The target is a thioesterase from Thermogymnomonas acidicola.

Target sequence: MEIQVRYSDLDTLGHVNNSVYQNYFEMGRIMFLESAGFPHESDRHSFVVAHMEVDYIRPVHLGDRITLETELETIGNTSLTFRHTLYRDGTEVCARARAVLVYRENGQKARVPDALRALLREGHIGTTT

Starting minibinder sequence: QERESLRADPADDPELVENPSAALRRKLGLDPDDYDIRLTVDYDIDAPDNPPDAAELEWTRRQ

Modelled complex:
Amino acid sequence: MEIQVRYSDLDTLGHVNNSVYQNYFEMGRIMFLESAGFPHESDRHSFVVAHMEVDYIRPVHLGDRITLETELETIGNTSLTFRHTLYRDGTEVCARARAVLVYRENGQKARVPDALRALLREGHIGTTT
Amino acid sequence: QERESLRADPADDPELVENPSAALRRKLGLDPDDYDIRLTVDYDIDAPDNPPDAAELEWTRRQ
Repeated sequence: MEIQVRYSDLDTLGHVNNSVYQNYFEMGRIMFLESAGFPHESDRHSFVVAHMEVDYIRPVHLGDRITLETELETIGNTSLTFRHTLYRDGTEVCARARAVLVYRENGQKARVPDALRALLREGHIGTTT
Repeated sequence: QERESLRADPADDPELVENPSAALRRKLGLDPDDYDIRLTVDYDIDAPDNPPDAAELEWTRRQ
């Protein structure tokens, strides 16, 4: 997933803010789930971030060509764990993240549906192109 | 290789979560360009609009 860095994405120090990284990561997860045939959110369910780890390895600046890789690491009972890697120029790692998202249905934590588990296993968990 | 760390309540110190590089400079006097930084955040899944429950900043000098 290619991402365009905008001037408004930068703080006063010229670095991409954490909130902006979270937006990139969230878009990656939304696209991942939609490609698997399951919406990230609906009237009846949502995935909510419970835990986030981010490694900031190299700063990202205006004009950088960045791409985001999003992979499913683990399917838990009530959660999904994603990994994100942000690359500059296709090869230089700028950031890595691990995100634990809890499945909620009708406002309550719930078991990840069997239909989703099946879709995700058919989607070759941990495989990227 | 050991990492140093700082824990904070995000409700009292939102900068740690919002801009960890600035927090490293402001709170610790360290140049973010010299360090690999890890931010760890725990959220309240029942109140996602509230500040996170906890945050930890870790740093290691870059080679």

All structures and binding effects described here were computed, and none was measured.

The first step made the binder edits E18N and Y43I. E18 had formed a backbone hydrogen bond with target N18, while Y43, in the binder's second strand, had packed against target V49 and A50 and paired with the A50 backbone. The edits were predicted to diminish binding, so the starting design remained the current lead. The new asparagine bonded to the backbone of target S19, and isoleucine kept the tyrosine's partners. A smaller, branched side chain may have covered that nonpolar patch less well, though neither edit was tested alone.

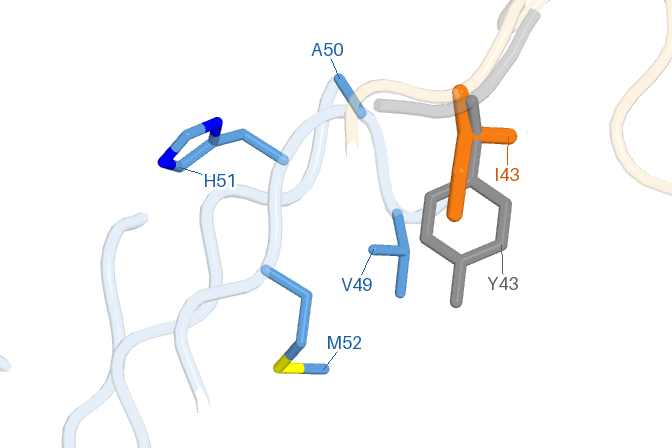
Y43I near target V49, A50, H51 and M52, with the old side chain gray, the new one orange and target residues blue. Here and below, any dashes link polar atoms that lie close in one sampled model; the text counts only contacts that most of the models share.

The next step combined D12E and D36E. Binder D12 had no lasting contact with the target, and D36, in the second strand, only grazed target Y56, I57 and R58. This pair was predicted to boost binding and became the current lead. E12 stayed out of contact, but E36 packed against target I57, and binder N19 settled against target N17 and N18. Glutamate's extra methylene plausibly provided the reach to I57, although D12E may have contributed indirectly.

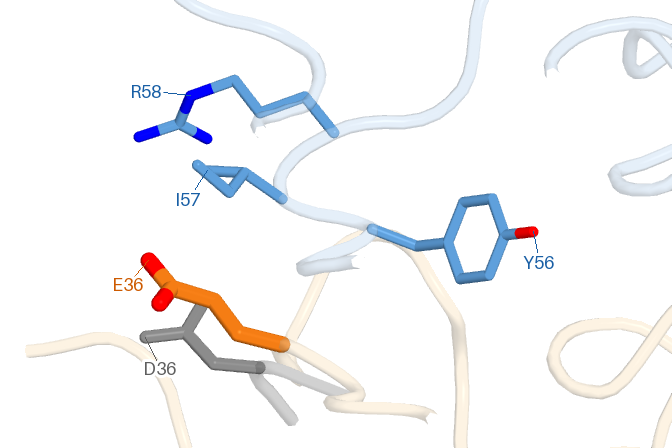
D36E beside target Y56, I57 and R58.

A22K and L39K followed. Binder A22 had brushed target D11 and L13, while L39 had paired with the backbone of target V54 and packed against target Y56. The lysines were predicted to diminish binding sharply. No reliable bound pose emerged, so their contacts were unknown. A charge may have been poorly tolerated at the nonpolar site held by L39.

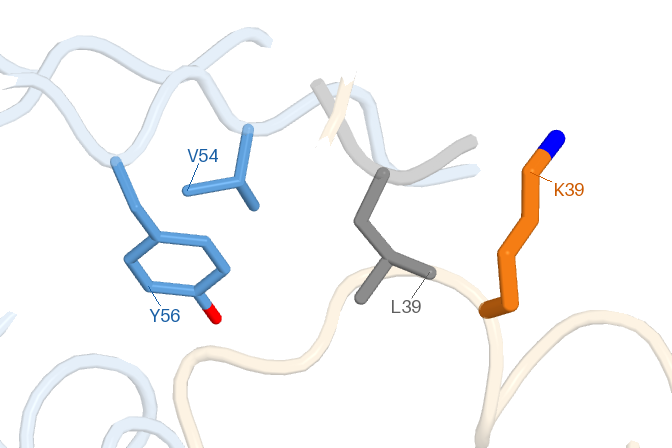
L39K, overlaid on the earlier design's pose, near target V54 and Y56.

Another step changed the same leucine, which lay against target V54 and Y56, through L39E. It also made P48M, at a loop proline that scarcely reached target V48. Binding was predicted to diminish greatly, and again the binder could not be placed with confidence. With both charges faring badly, position 39 probably needed a nonpolar residue, though losing the proline could also have loosened its loop.

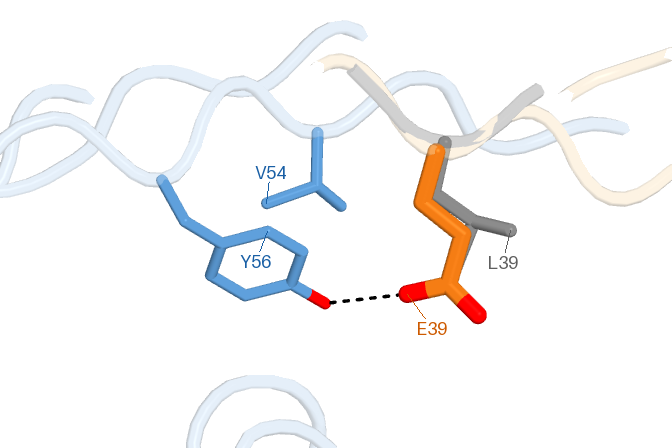
L39E near target V54 and Y56.

L28F and I37L came next. Binder L28 had no steady partner on the target, and I37 shared a backbone hydrogen bond with target Y56. Together they were predicted to leave binding about the same and were not kept. L37 retained the bond and added packing on Y56, while F28 stayed out of contact. Binder N19 lost its hold on target N18, and binder R25 left target L13, which may have offset the gain.

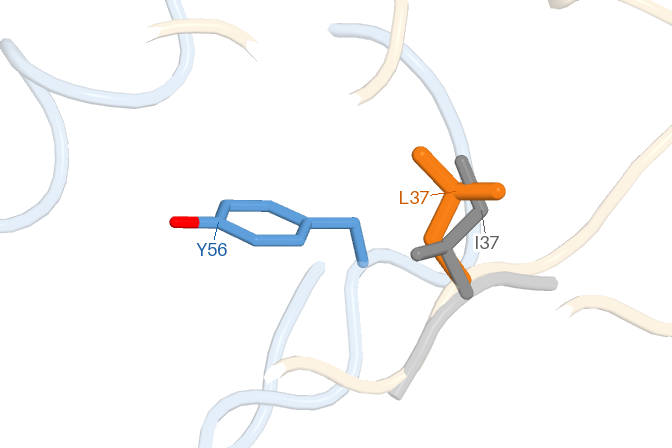
I37L beside target Y56.

The following step paired P32N with V41I. Binder P32 had rested on target H15, and V41 had paired with the backbone of target M52. These edits were predicted to diminish binding. N32 added a hydrogen bond to H15, and I41 added packing on M52 and a backbone hydrogen bond to target H51. These gains did not explain the result; lost loop rigidity or crowding at position 41 might have.

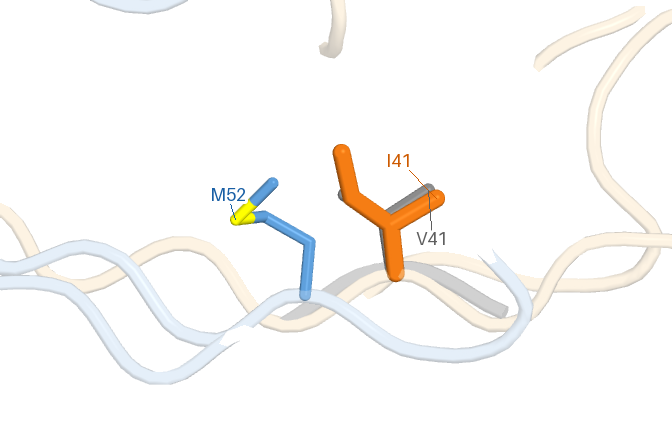
V41I beside target M52.

I37E and D46H then replaced the binder residue paired with target Y56 and a loop aspartate that formed a salt bridge with target R104. The variant was predicted to diminish binding severely, and its pose was too uncertain to interpret. Histidine had removed the arginine's acidic partner, and glutamate had put a charge in a nonpolar strand position. Either could have been responsible.

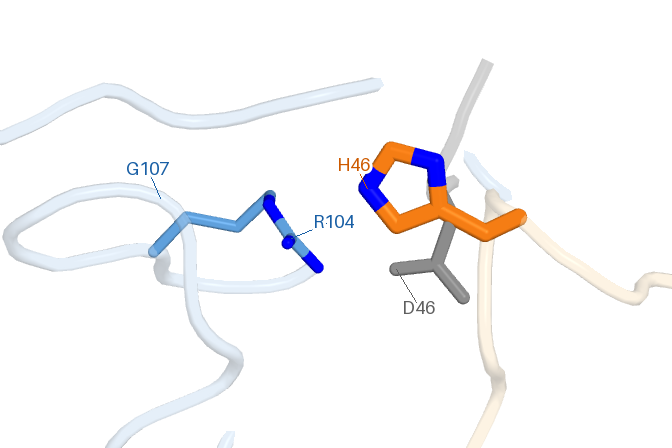
D46H near target R104 and G107.

P32L and D33W altered neighboring loop residues, of which P32 had packed on target H15 and D33 had only skimmed target P59. The pair was predicted to diminish binding. Tryptophan spread across target H15, P59 and H61, but leucine made only glancing contact with target L13 and H15. Both designs lacking P32 had lost ground, suggesting that the proline shaped this loop in a way added contacts could not replace.

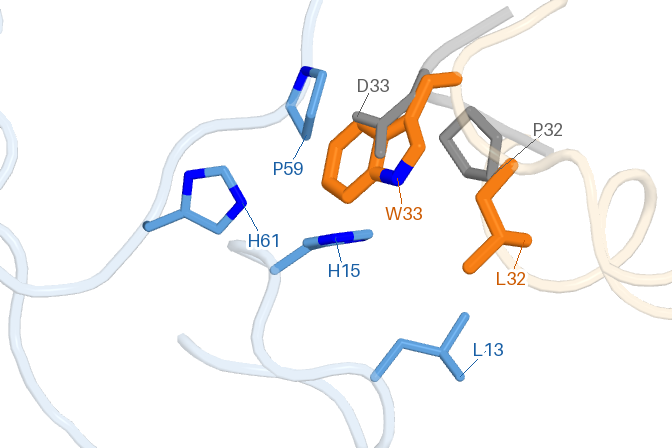
D33W and P32L near target L13, H15, P59 and H61.

Next, R26G and R38L replaced two binder arginines. R26, in the second helix, had hydrogen-bonded to target T12, and R38 had formed salt bridges with target E53 and D55. A large predicted effect followed, with binding much diminished. G26 lost contact, L38 merely packed on D55, and the pose shifted, breaking contacts with target N17, N18 and S19. Leucine could not complement the acidic pair, and glycine may also have weakened the helix.

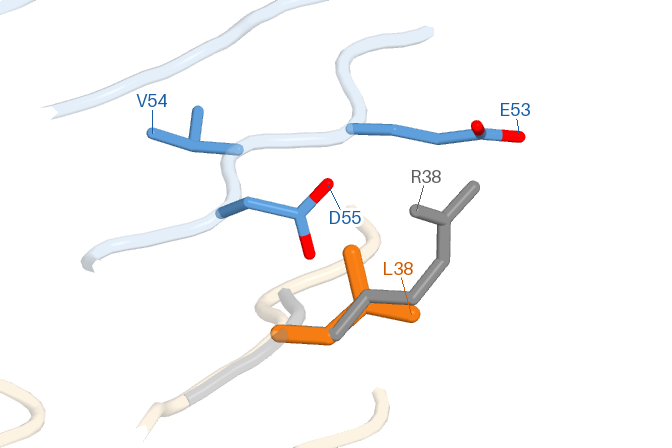
R38L beside target E53, V54 and D55.

L39I and Y43E were then tried in the second strand, where L39 had met target V54 and Y56, and Y43 had met target V49 and A50. They were predicted to diminish binding substantially. Both backbone pairings survived, and I39 packed on V54 as well as Y56, but binder N19 lost its contacts with target N17 and N18. A carboxylate probably suited the nonpolar V49 and A50 poorly, and isoleucine's different branching may have added to the cost.

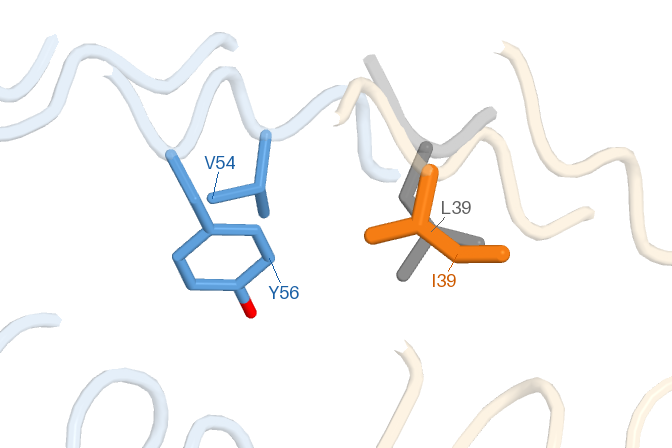
L39I beside target V54 and Y56.

One step joined E4G to I37L. Binder E4, in the first strand, had no steady target contact, and I37 had paired with the backbone of target Y56. The combination was predicted to boost binding and became the current lead, with E12 and E36 retained. L37 again packed on Y56, while G4 made no lasting contact. Because I37L had been neutral alongside L28F, with the same contact changes, that packing alone did not explain the gain. Glycine may have acted through the binder's fold.

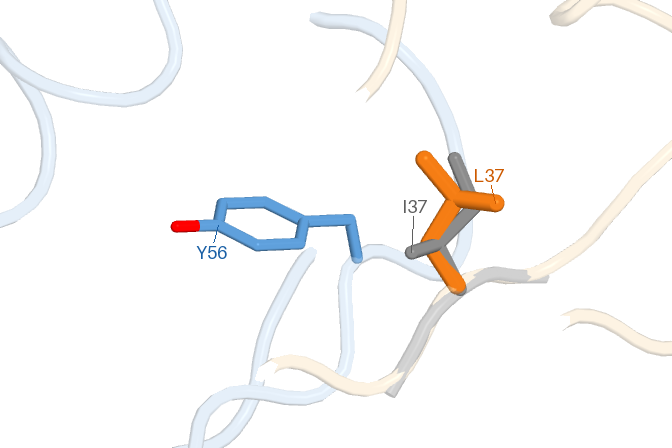
I37L next to target Y56.

N19D and D49G changed two binder loop residues. N19 by then only brushed target N17 and N18, and D49 had no regular partner. Binding was predicted to stay about level, and the current lead stood. G49 remained out of contact, and D19 lay near the like charge of target D11, apparently at little cost.

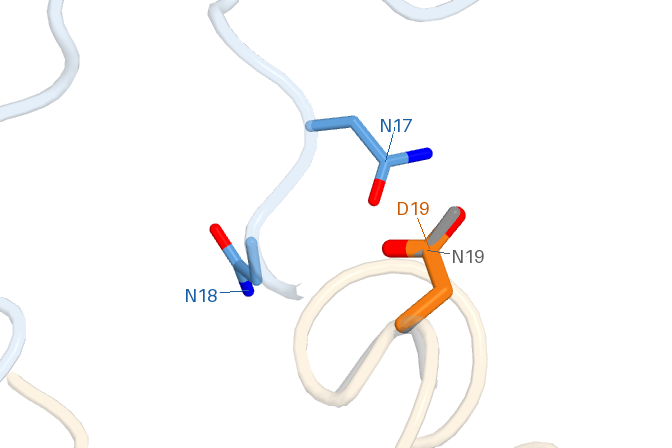
N19D near target N17 and N18.

E18D was then combined with L28F. Binder E18 had bonded to the backbone of target S19, and L28 had stayed clear of the interface. Little change in binding was predicted. D18 kept the bond and F28 made no steady contact, consistent with a backbone interaction that did not depend on side-chain length.

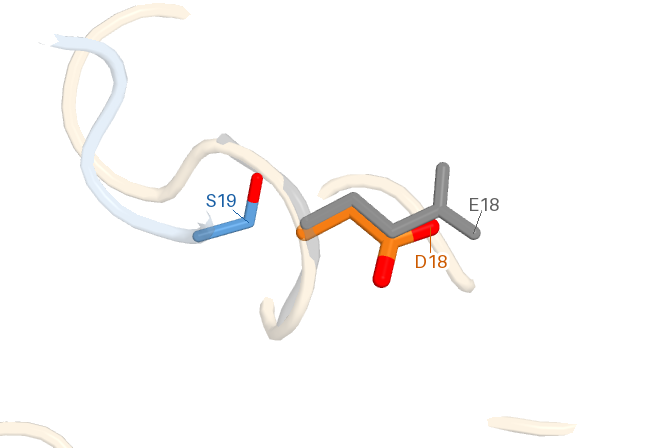
E18D beside target S19.

R38I and V41M replaced the arginine that bridged target E53 and D55 and the valine that paired with target M52. The edits were predicted to diminish binding. I38 packed against both acids without balancing their charge, and binder E36 drew close to the like-charged D55. M41 added packing on M52. The lost salt bridges were a likely cause, though both larger residues tried at position 41 had now appeared in poorer designs.

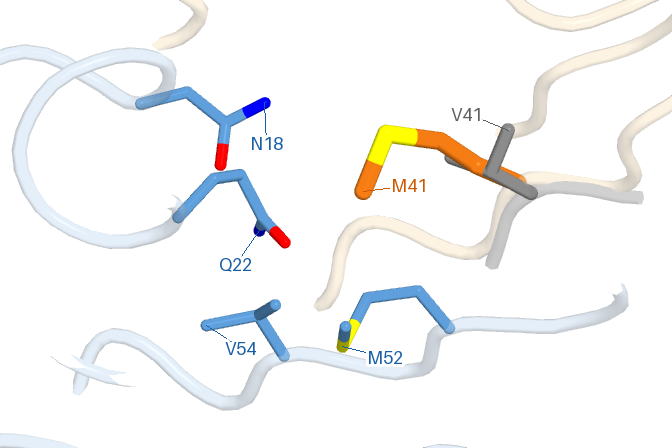
V41M near target N18, Q22, M52 and V54.

A further step combined L28F with A54G, the latter in the binder's third strand. Neither original residue had steadily touched the target. Predicted binding was essentially unchanged. Neither replacement made lasting contact either, which probably accounted for the tolerance.

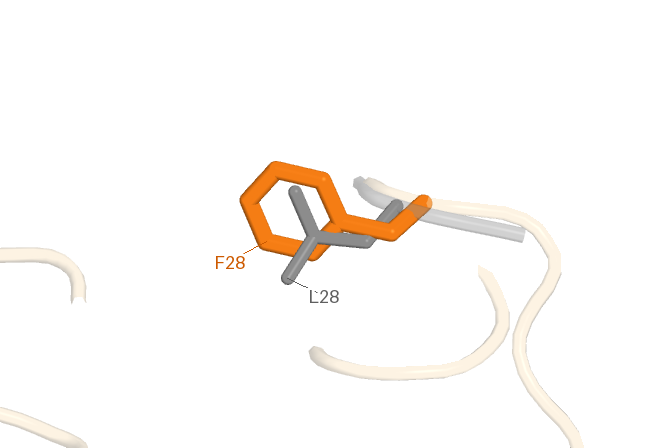
L28F, with no target residue close enough to be drawn.

S21T and L39Y followed. Binder S21 had hydrogen-bonded to target N18, and L39 had paired with the backbone of target V54. This variant was predicted to diminish binding markedly. T21 kept its bond and added a backbone bond to N18, while Y39 kept the strand pairing, so the contacts offered no clear explanation. Tyrosine may have been too bulky for a position where every replacement had accompanied a large loss.

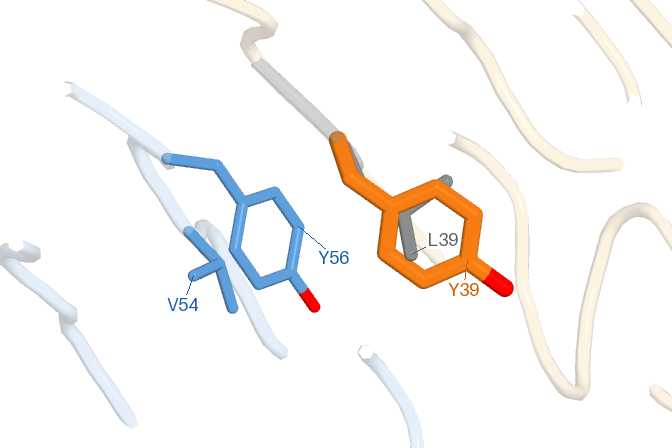
L39Y beside target V54 and Y56.

E18N was also tried with P48D. Binder E18 had bonded to the backbone of target S19, and P48 had grazed target V48 and R104. The pair was predicted to leave binding much as it was. The asparagine kept the backbone bond, D48 had no steady partner, and binder I45 lost contact with target K109. This tolerance of E18N pointed to Y43I as the likelier liability in the first step, although the surrounding sequence differed.

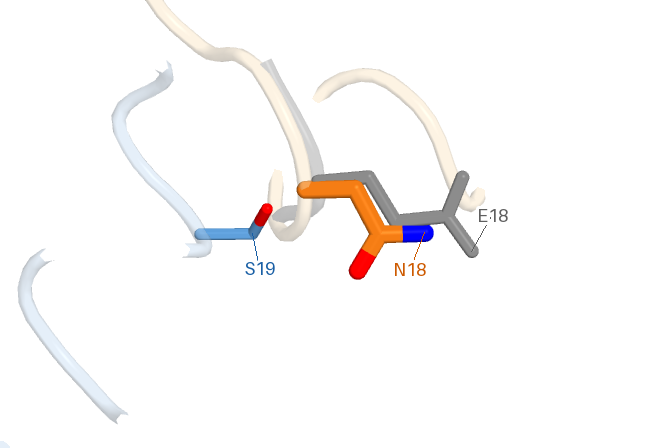
E18N beside target S19.

The best design carried E4G, D12E, D36E and I37L. It had a confidently modelled interface and was predicted to boost binding greatly over the start.

Final sequence: QERGSLRADPAEDPELVENPSAALRRKLGLDPDDYELRLTVDYDIDAPDNPPDAAELEWTRRQ

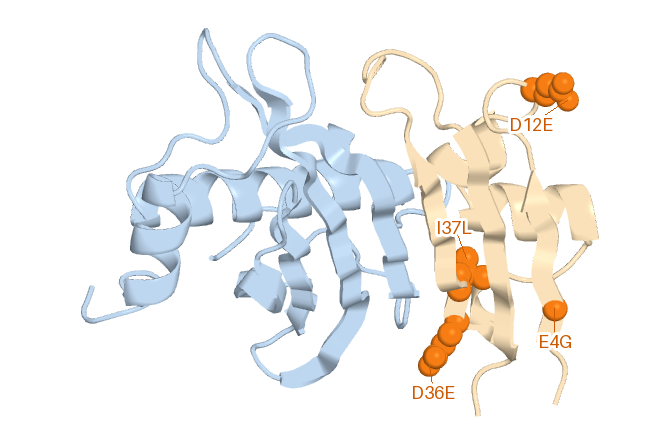
The final complex, with the target pale blue, the binder pale orange and side chains that differ from the start as orange spheres.

Overall, the predictions favored a binder strand paired through its backbone with target A50, M52, V54 and Y56, using binder positions 43, 41, 39 and 37. Since edits came in pairs, the side-chain preferences were inferences. They pointed to tyrosine at 43 against target V49 and A50, a compact valine at 41, leucine at 39 and 37, arginine at 38 facing target E53 and D55, and glutamate at 36 reaching target I57.

Around that strand, binder D42 hydrogen-bonded to target H51, I45 packed on target V48, A50, V102 and K109, and P20 and S21 held target N18. These contacts were not tested in isolation, but appeared worth preserving, as did P32. Positions 18 and 28 tolerated the changes tried. The predictions argued against charges at 37, 39 or 43, reshaping L39, enlarging V41 and making position 38 nonpolar. Extra contacts alone were a poor guide, since several variants gained them while predicted binding fell.